# Reading the substitutions in a minibinder for a DinB family protein

The target is a DinB family protein from a Planctomycetaceae bacterium.

Target sequence: MTPQAAIEAAIANCQMVVDLYLSDLTEEETMHRPGEGLNHIRWQLGHLIVSEHKFMDHVAPGSVPTLPDGFADRYRKETASIDDPSQFDSFAELKRLYGNIREATLTALANCSAERLDEPSGIEYAPRVADVFILQGTHWLMHAGQWAVIRRQLGREPMF

Starting binder: MTVEELSDVDVIQTYAFVVLEQLYRRGLTGEEALELYRLVSDFDESLDDGIDPEARDELAAFLAR

Predicted complex (target, then binder):
């Protein structure tokens, strides 16, 4: 098994959980806060897309599509407190953008040499380029854990 | 798992998912679920400027309970 195939498999395992946890949510449910001052899923999805775009632009410049105009600004730290759903992209649009950026990430990974994967990333907490790719799976997975809390509050049974 | 074993970001992110997913089965209260939810968000926010050791350590200590 090549290092690219191993990393792709790790990302795919995380993505399976993400896709499952988002599969039955409504637009309205993505605006649900689990408690006062805690982030809702709609903001988290935009944040995750911006984050993946930033990481990929850093380690594989030109590999990911340009975000829509104003997208990164809509999902700043300061916007997490906004409850008006019209201030965010729709859940459907966020899922579309997620699919597009993930496809680009996996294409970049497939084109990345084993030697490049072992090179320094310039990111202290993800020191090799390989670590940055792995992070795209585990970052989304961590937030899927938060979605389990929200899903439970919405009356859904644990999936695992 | 110990705080030392929870030093790598990808490990912390993965284990946070596991604990959050299993909070109900572990008998943790709704308040404990929301506390972990917040700690994860604080940790994630700190990654933009590099890892804040306080945010990481607080999350790791919760996860190690």
């Amino acid at each position: 098994m090549t290092p690219q195939a191993a990393i792709e498999a790790a990302i795919a395992n995380c993505q399976m959980v993400v896709d499952l946890y988002l599969s039955d949510l409504t637009e309205e449910e993505t605006m649900h806060r689990p408690g006062e001052g805690l982030n809702h899923i709609r903001w988290q999805l935009g944040h995750l897309i911006v984050s993946e775009h930033k990481f990929m632009d850093h380690v594989a410049p030109g590999s990911v599509p340009t975000l829509p105009d104003g997208f990164a600004d809509r999902y700043r730290k300061e916007t997490a407190s906004i409850d008006d759903p019209s201030q965010f992209d729709s859940f459907a649009e966020l899922k579309r953008l997620y699919g597009n950026i993930r496809e680009a990430t996996l294409t970049a990974l497939a084109n990345c040499s084993a030697e490049r994967l072992d090179e320094p990333s310039g990111i202290e907490y993800a020191p090799r380029v390989a670590d940055v790719f792995i992070l795209q799976g585990t970052h989304w997975l961590m937030h899927a854990g938060q979605w389990a809390v929200i899903r439970r509050q919405l009356g859904r049974e644990p999936m695992f | 798992m110990t705080v030392e074993e929870l030093s790598d970001v990808d490990v912390i992110q993965t284990y946070a998912f596991v604990v959050l997913e299993q909070l109900y089965r572990r008998g943790l209260t709704g308040e404990e679920a929301l506390e972990l939810y917040r700690l994860v968000s604080d940790f994630d926010e700190s990654l933009d400027d590099g890892i804040d050791p306080e945010a990481r350590d607080e999350l790791a200590a919760f996860l190690a309970r």

Every structure and binding outcome here is a computer prediction, not a measurement.

## Glutamine, phenylalanine and leucine in place of Leu20, Arg25 and Tyr37

Binder Leu20 rests on target Gly145 and Gln146, Arg25 hydrogen-bonds to target Phe160's backbone, and Tyr37 nestles by target Pro34 and Leu38, hydrogen-bonding to Asn39, Gln44 and Gln146. What's the verdict on this mutant?

Unfavorable: predicted binding is far weaker, so the starting design remains the current lead. Gln20 bonds to target Met142's backbone, but Phe25 finds no lasting partner and Leu37 keeps only some packing. Losing the arginine and tyrosine bonds may explain the drop.

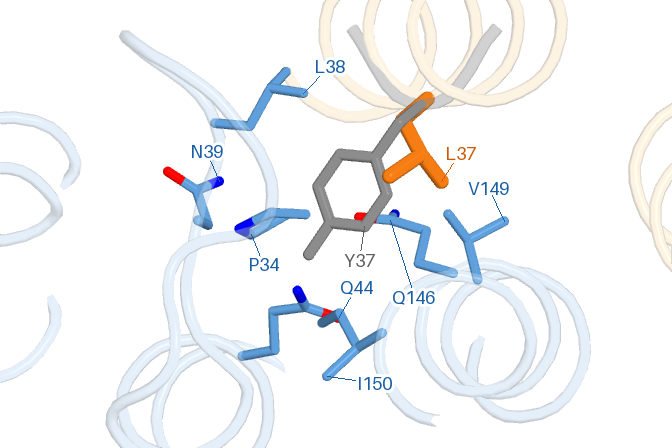
Leucine (orange) in place of Tyr37 (gray), with target residues in blue, including Leu38, Asn39 and Gln44. Only one of the repeated predictions is pictured each time, with dashes for its possible hydrogen bonds; the text goes by what most predictions agree on, which may be fewer bonds.

## Serine, lysine and arginine in place of Thr14, Arg25 and Val40

Binder Thr14 grazes target Thr138 and Leu141, Arg25 bonds to target Phe160, and Val40 sits against target Met142 and Gln146. Would you regret ordering this mutant?

Probably; predicted binding gets much worse. The binder cannot be placed reliably, so contacts offer no explanation, though arginine may be too long and polar for valine's spot.

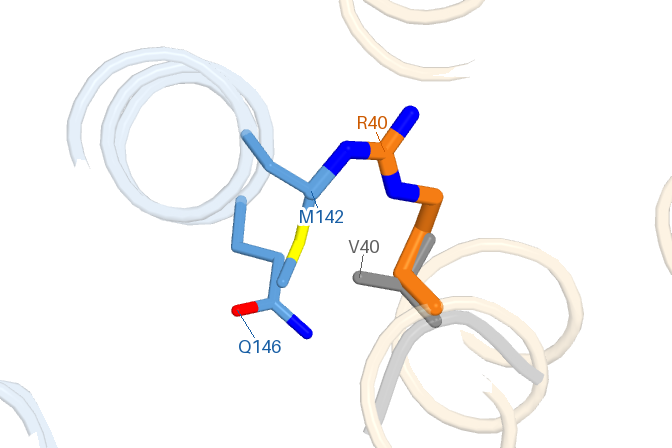
Arginine in place of Val40, with target Met142 and Gln146.

## Serine, glutamate and tyrosine in place of Tyr37, Ser41 and Glu45

Along the binder's third helix, beyond Tyr37 and its hydrogen bonds, Ser41 bonds to target Gln146 and Glu45 forms a salt bridge with target Lys77. Is this mutant an upgrade?

No, a predicted downgrade. Glu41 and Tyr45 both bond to target Asn39, but Ser37 loses the tyrosine's side-chain bonds and most of its packing. The gains apparently cannot replace the ring.

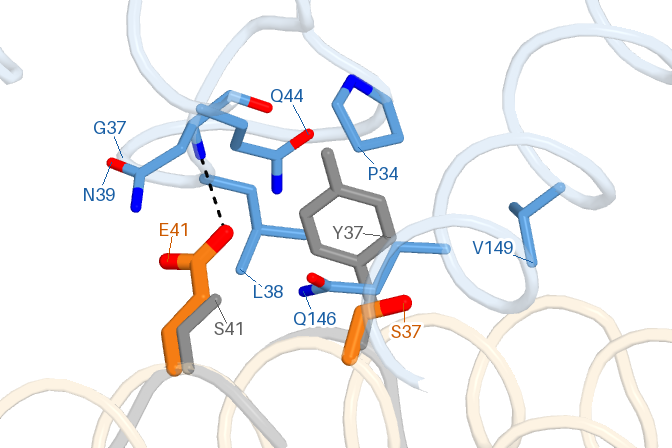
Serine and glutamate in place of Tyr37 and Ser41, with target Leu38, Asn39 and Gln146.

## Leucine, histidine and glycine in place of Phe17, Tyr37 and Glu45

Binder Phe17 lies among target Val17, Tyr21, Leu141, Ala144, Gly145 and Phe160, while Tyr37 reaches target Gln44 and Glu45 pairs with target Lys77. Are these substitutions likely to harm binding?

Yes, severely, by prediction. No trustworthy arrangement emerges to show why; smaller side chains and a helix-loosening glycine could all contribute.

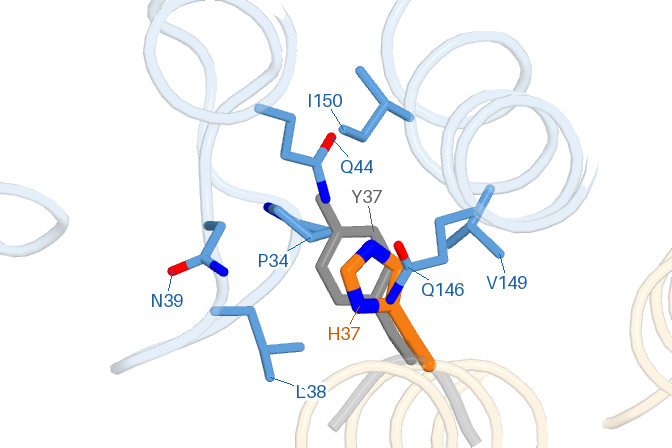
Histidine in place of Tyr37, with target Leu38, Gln44 and Gln146.

## Tryptophan in place of Gln13, asparagine in place of Phe17 and Ser41

Binder Gln13 hydrogen-bonds to target Thr138 and His139, Phe17 fills its hydrophobic pocket, and Ser41 bonds to target Gln146. Would this mutant tighten or loosen the grip?

Loosen it greatly, as modelled. The binder shifts: Trp13 packs only against target Thr138 and Asn17 just brushes target Leu141, though Asn41 preserves serine's bond. An emptied pocket and tryptophan's bulk are both plausible causes.

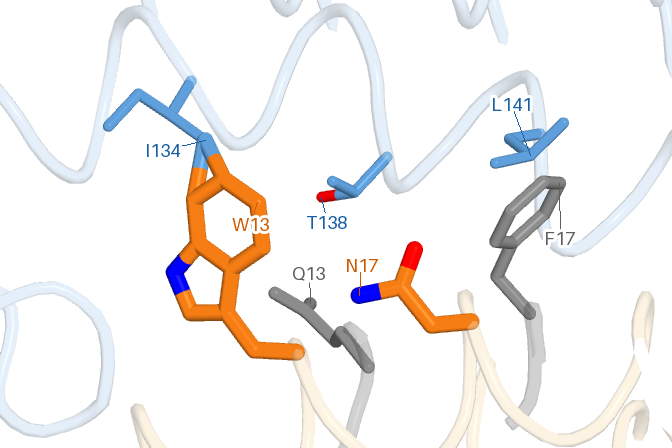
Asparagine and tryptophan in place of Phe17 and Gln13, with the old binder overlaid on the new pose and target Ile134, Thr138 and Leu141.

## Arginine in place of Glu21, lysine in place of Leu34 and Arg38

Binder Glu21 hydrogen-bonds to target Tyr21 and the backbone of Met159 and Phe160. Binder Leu34 and Arg38 lean on target Leu38. What's the verdict here?

Indifferent: no real change is predicted, and the mutant is set aside. Arg21 still bonds to target Phe160, and both lysines preserve the old packing, probably through their hydrocarbon stems.

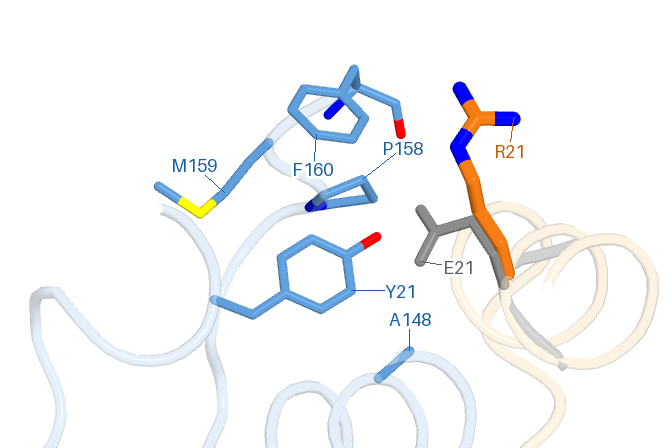
Arginine in place of Glu21, with target Tyr21, Met159 and Phe160.

## Arginine in place of Glu45

Binder Glu45 pairs with positively charged target Lys77. Would you regret reversing its charge?

Not really; predicted binding is about the same. Arg45 loses the salt bridge and scarcely meets the lysine, suggesting that the bridge contributes little.

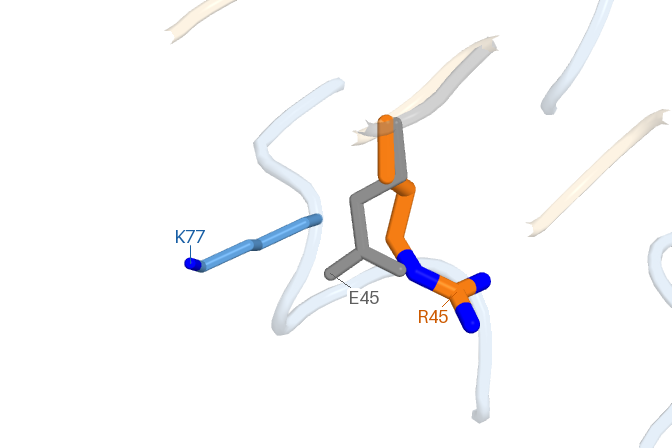
Arginine in place of Glu45, with target Lys77.

## Leucine, methionine and aspartate in place of Val40, Phe43 and Leu47

Binder Val40 and Phe43 press on target Met142, while Leu47 meets target Tyr125 through packing and a backbone hydrogen bond. Is this an upgrade?

No, a large predicted downgrade. Leu40 keeps valine's partners, but Met43 hardly reaches target Met142 and Asp47 disengages. Lost hydrophobic cover is a likely cause, perhaps compounded by binder Asp10 approaching the like-charged target Asp131.

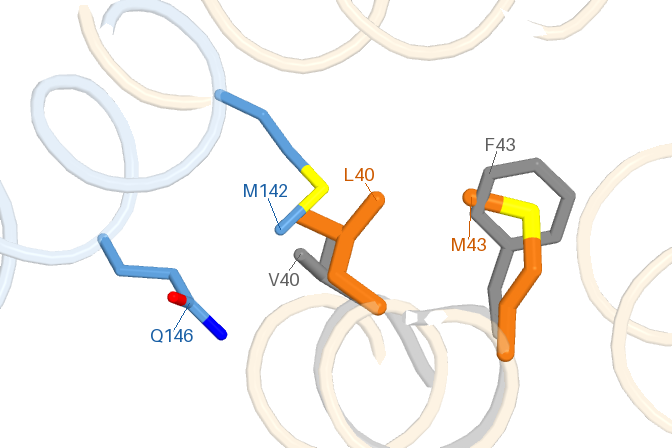
Leucine and methionine in place of Val40 and Phe43, with target Met142 and Gln146.

## Asparagine, methionine and phenylalanine in place of Phe17, Arg25 and Leu47

Binder Phe17 occupies its pocket, Arg25 bonds to target Phe160, and Leu47 lies against target Tyr125. Is this mutant likely to be harmful?

Yes, binding is expected to fall sharply. Phe47 adds contact with target His139, but Met25 loses arginine's bond and Asn17 touches only target Leu141. Every mutant lacking Phe17 so far fares badly, implicating the ring without isolating it.

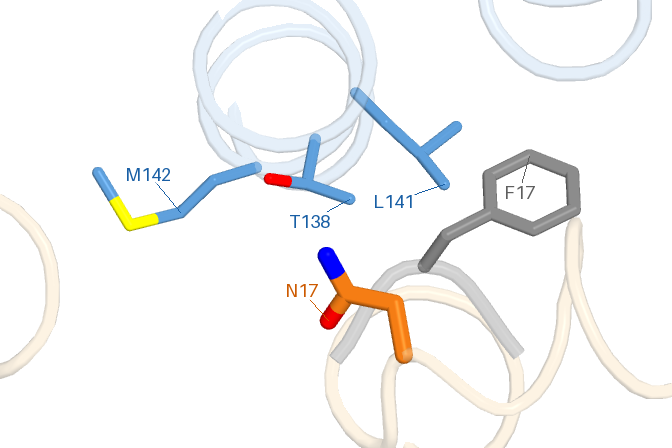
Asparagine in place of Phe17, with the old binder overlaid on the new pose and target Thr138, Leu141 and Met142.

## Tyrosine in place of Ile51

Ile51, in a binder loop, touches target Tyr125. Would tyrosine tighten or loosen the grip?

Tighten it, by prediction, and this mutant becomes the current lead. Tyr51 packs against target Glu124 as well as Tyr125, so its longer, flatter side chain probably helps by covering more of this target loop.

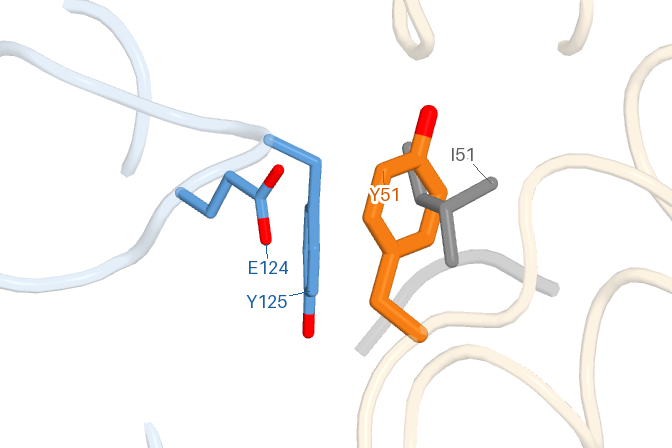
Tyrosine in place of Ile51, with target Glu124 and Tyr125.

## Valine in place of Thr29

Thr29, in another binder loop, has no persistent target contact. What's the verdict on valine?

Indifferent: computed binding roughly matches the current lead, which keeps threonine. Val29 reaches target Arg152, but binder Glu21 loses its bonds to the target backbone, so gains and losses may cancel.

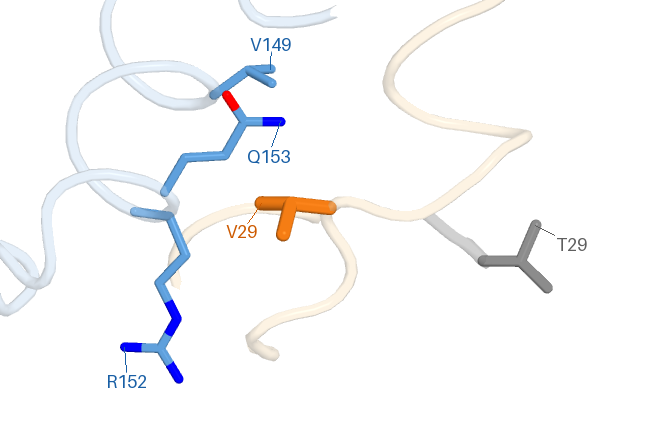
Valine in place of Thr29, with the old binder overlaid on the new pose and target Val149, Arg152 and Gln153.

## Arginine in place of Glu21

Binder Glu21 bonds to target Tyr21, Met159 and Phe160. Would you regret ordering this substitution alone?

Not really; predicted binding hardly moves, and glutamate stays. Arg21 retains target Phe160, while binder Tyr24 picks up target Ala148 and Glu157. Long polar side chains of either charge seem acceptable here.

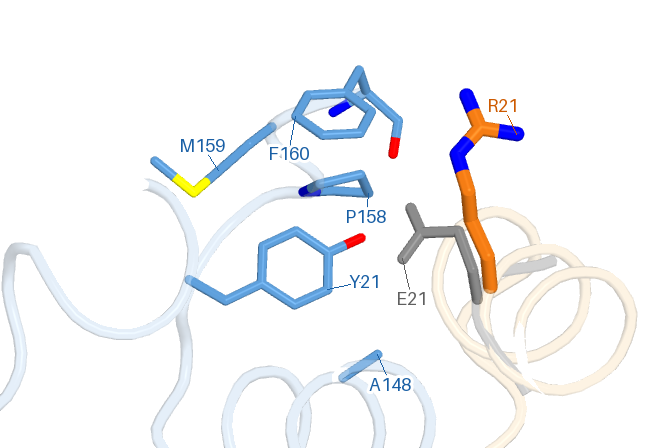
Arginine in place of Glu21, with target Tyr21, Ala148 and Phe160.

## Aspartate in place of Glu45

Binder Glu45 still bridges to target Lys77. Is a shorter acid an upgrade?

No, more of a predicted sidegrade, and it is not kept. Asp45 only skims the lysine, again suggesting a dispensable salt bridge.

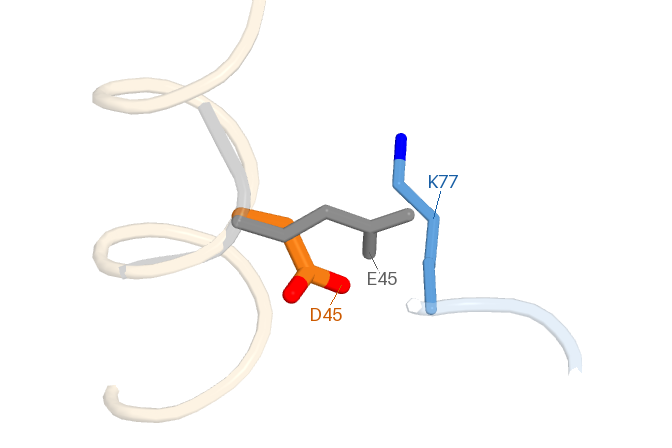
Aspartate in place of Glu45, with target Lys77.

## Proline, methionine and isoleucine in place of Asp10, Gln13 and Tyr51

Binder Asp10 touches target Thr138, Gln13 bonds to target Thr138 and His139, and Tyr51 covers target Glu124 and Tyr125. Is this combination likely to harm binding?

No, it is predicted to be neutral, and the current lead stands. Pro10 keeps aspartate's contact, Met13 trades hydrogen bonds for packing that extends to target Leu135, and Ile51 gives up target Glu124. Since isoleucine undoes an earlier gain, the other two substitutions together probably compensate.

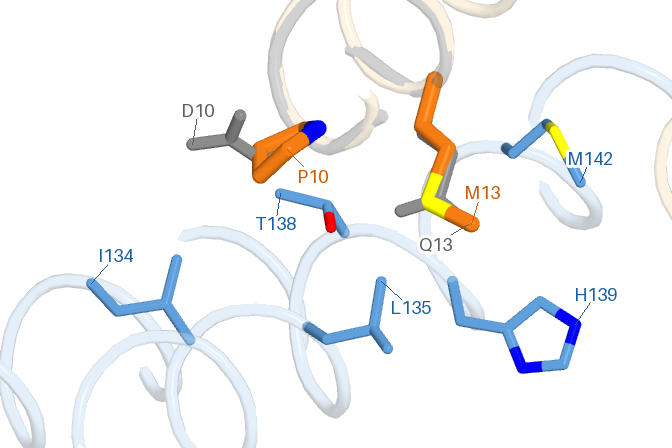
Methionine and proline in place of Gln13 and Asp10, with target Leu135, Thr138 and His139.

## Glycine in place of Val40

Binder Val40 sits against target Met142 and Gln146. Would removing its side chain tighten or loosen the grip?

Loosen it considerably, the prediction says. Gly40 makes only faint contact, and binder Phe43 also loses target Met142. Glycine probably leaves a gap and may destabilize the helix.

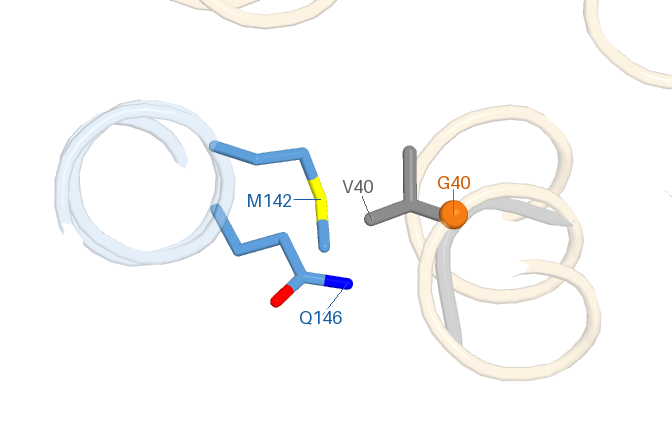
Glycine in place of Val40, with target Met142 and Gln146.

## Tyrosine in place of Gln13

Binder Gln13 bonds to target Thr138 and His139 and touches Met142. What's the verdict on a ring here?

Unfavorable: weaker predicted binding. Tyr13 reaches the same residues as methionine, but binder Phe43 loses target Met142 and binder Leu47 loses its bond to target Tyr125. A rigid ring may displace neighbors that a flexible chain accommodates.

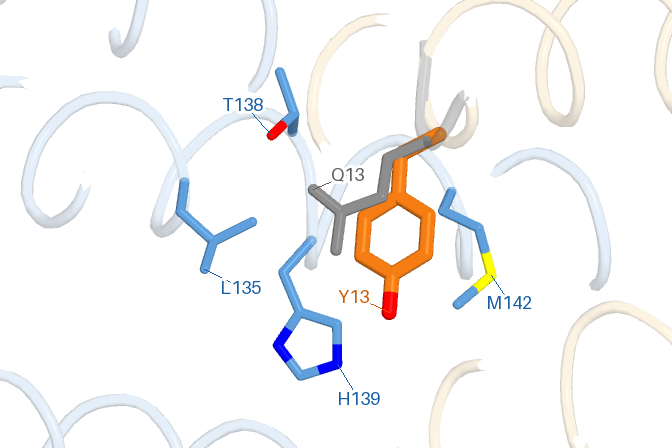
Tyrosine in place of Gln13, with target Leu135, Thr138, His139 and Met142.

## Proline, methionine and serine in place of Asp10, Gln13 and Leu20

On the binder's second helix, Asp10 and Gln13 meet target Thr138, while Leu20 rests on target Gly145 and Gln146. Would you regret ordering this one?

No, predicted binding improves, making it the current lead. Pro10 touches target Thr138, Met13 spreads across target Leu135, Thr138, His139 and Met142, and Ser20 retains target Gly145. Methionine plausibly suits this partly hydrophobic surface, and the pair's apparent earlier benefit may now add to that of Tyr51. Serine's own contribution cannot be separated.

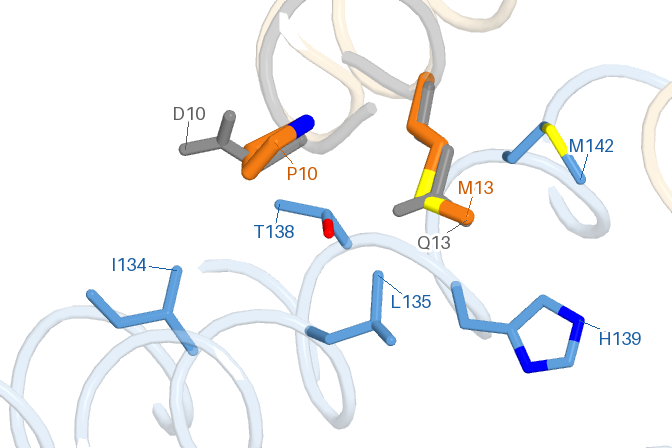
Methionine and proline in place of Gln13 and Asp10, with target Leu135, Thr138 and Met142.

## Aspartate in place of Glu45, revisited

Glu45 pairs with target Lys77 in the current lead too. Is aspartate an upgrade in this setting?

No, another computed sidegrade, so glutamate remains. Asp45 touches the lysine without a salt bridge, consistent with that pairing mattering little.

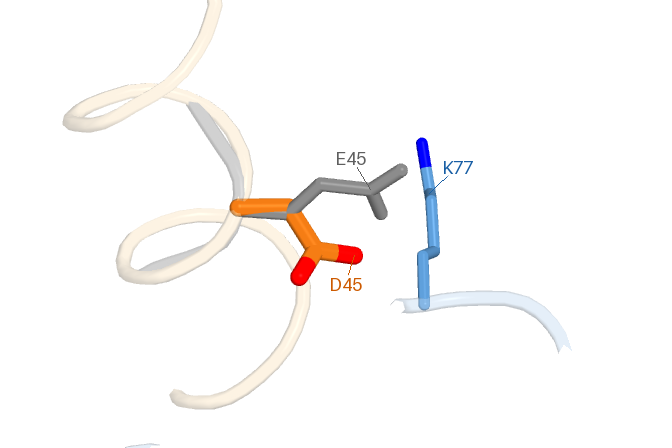
Aspartate in place of Glu45, with target Lys77.

## What this target wants from a binder

The best design overall carries proline, methionine, serine and tyrosine in place of Asp10, Gln13, Leu20 and Ile51.

Final sequence: MTVEELSDVPVIMTYAFVVSEQLYRRGLTGEEALELYRLVSDFDESLDDGYDPEARDELAAFLAR

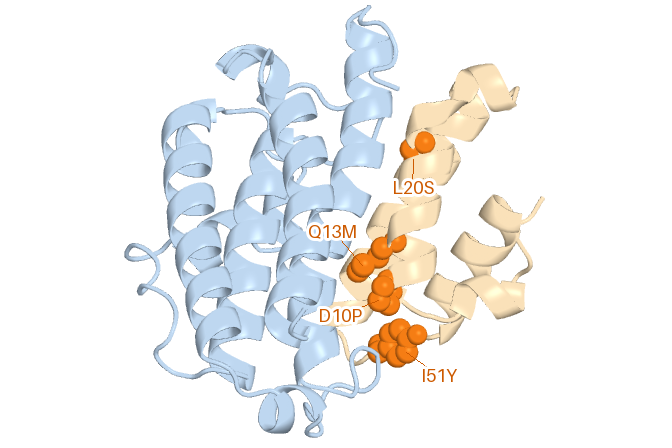
The final complex, with the target pale blue, the binder pale orange and side chains that differ from the start as orange spheres.

The predictions favor hydrophobic cover along the target helix around Met142: a compact nonpolar side chain at binder position 40, probably supported by Phe43 and a flexible methionine at 13. Beside target Tyr125, they favor tyrosine at binder position 51 and probably a nonpolar residue at 47. Binder Phe17 in its pocket and Tyr37, combining packing with hydrogen bonds, look like anchors, although neither is changed alone.

Binder positions 21 and 45 tolerate either charge, and 29, 34 and 38 accept the substitutions tried. The predictions argue against glycine at 40 and bulky rings at 13 and, less certainly, against shrinking the aromatic anchors or placing charge at 40 or 47.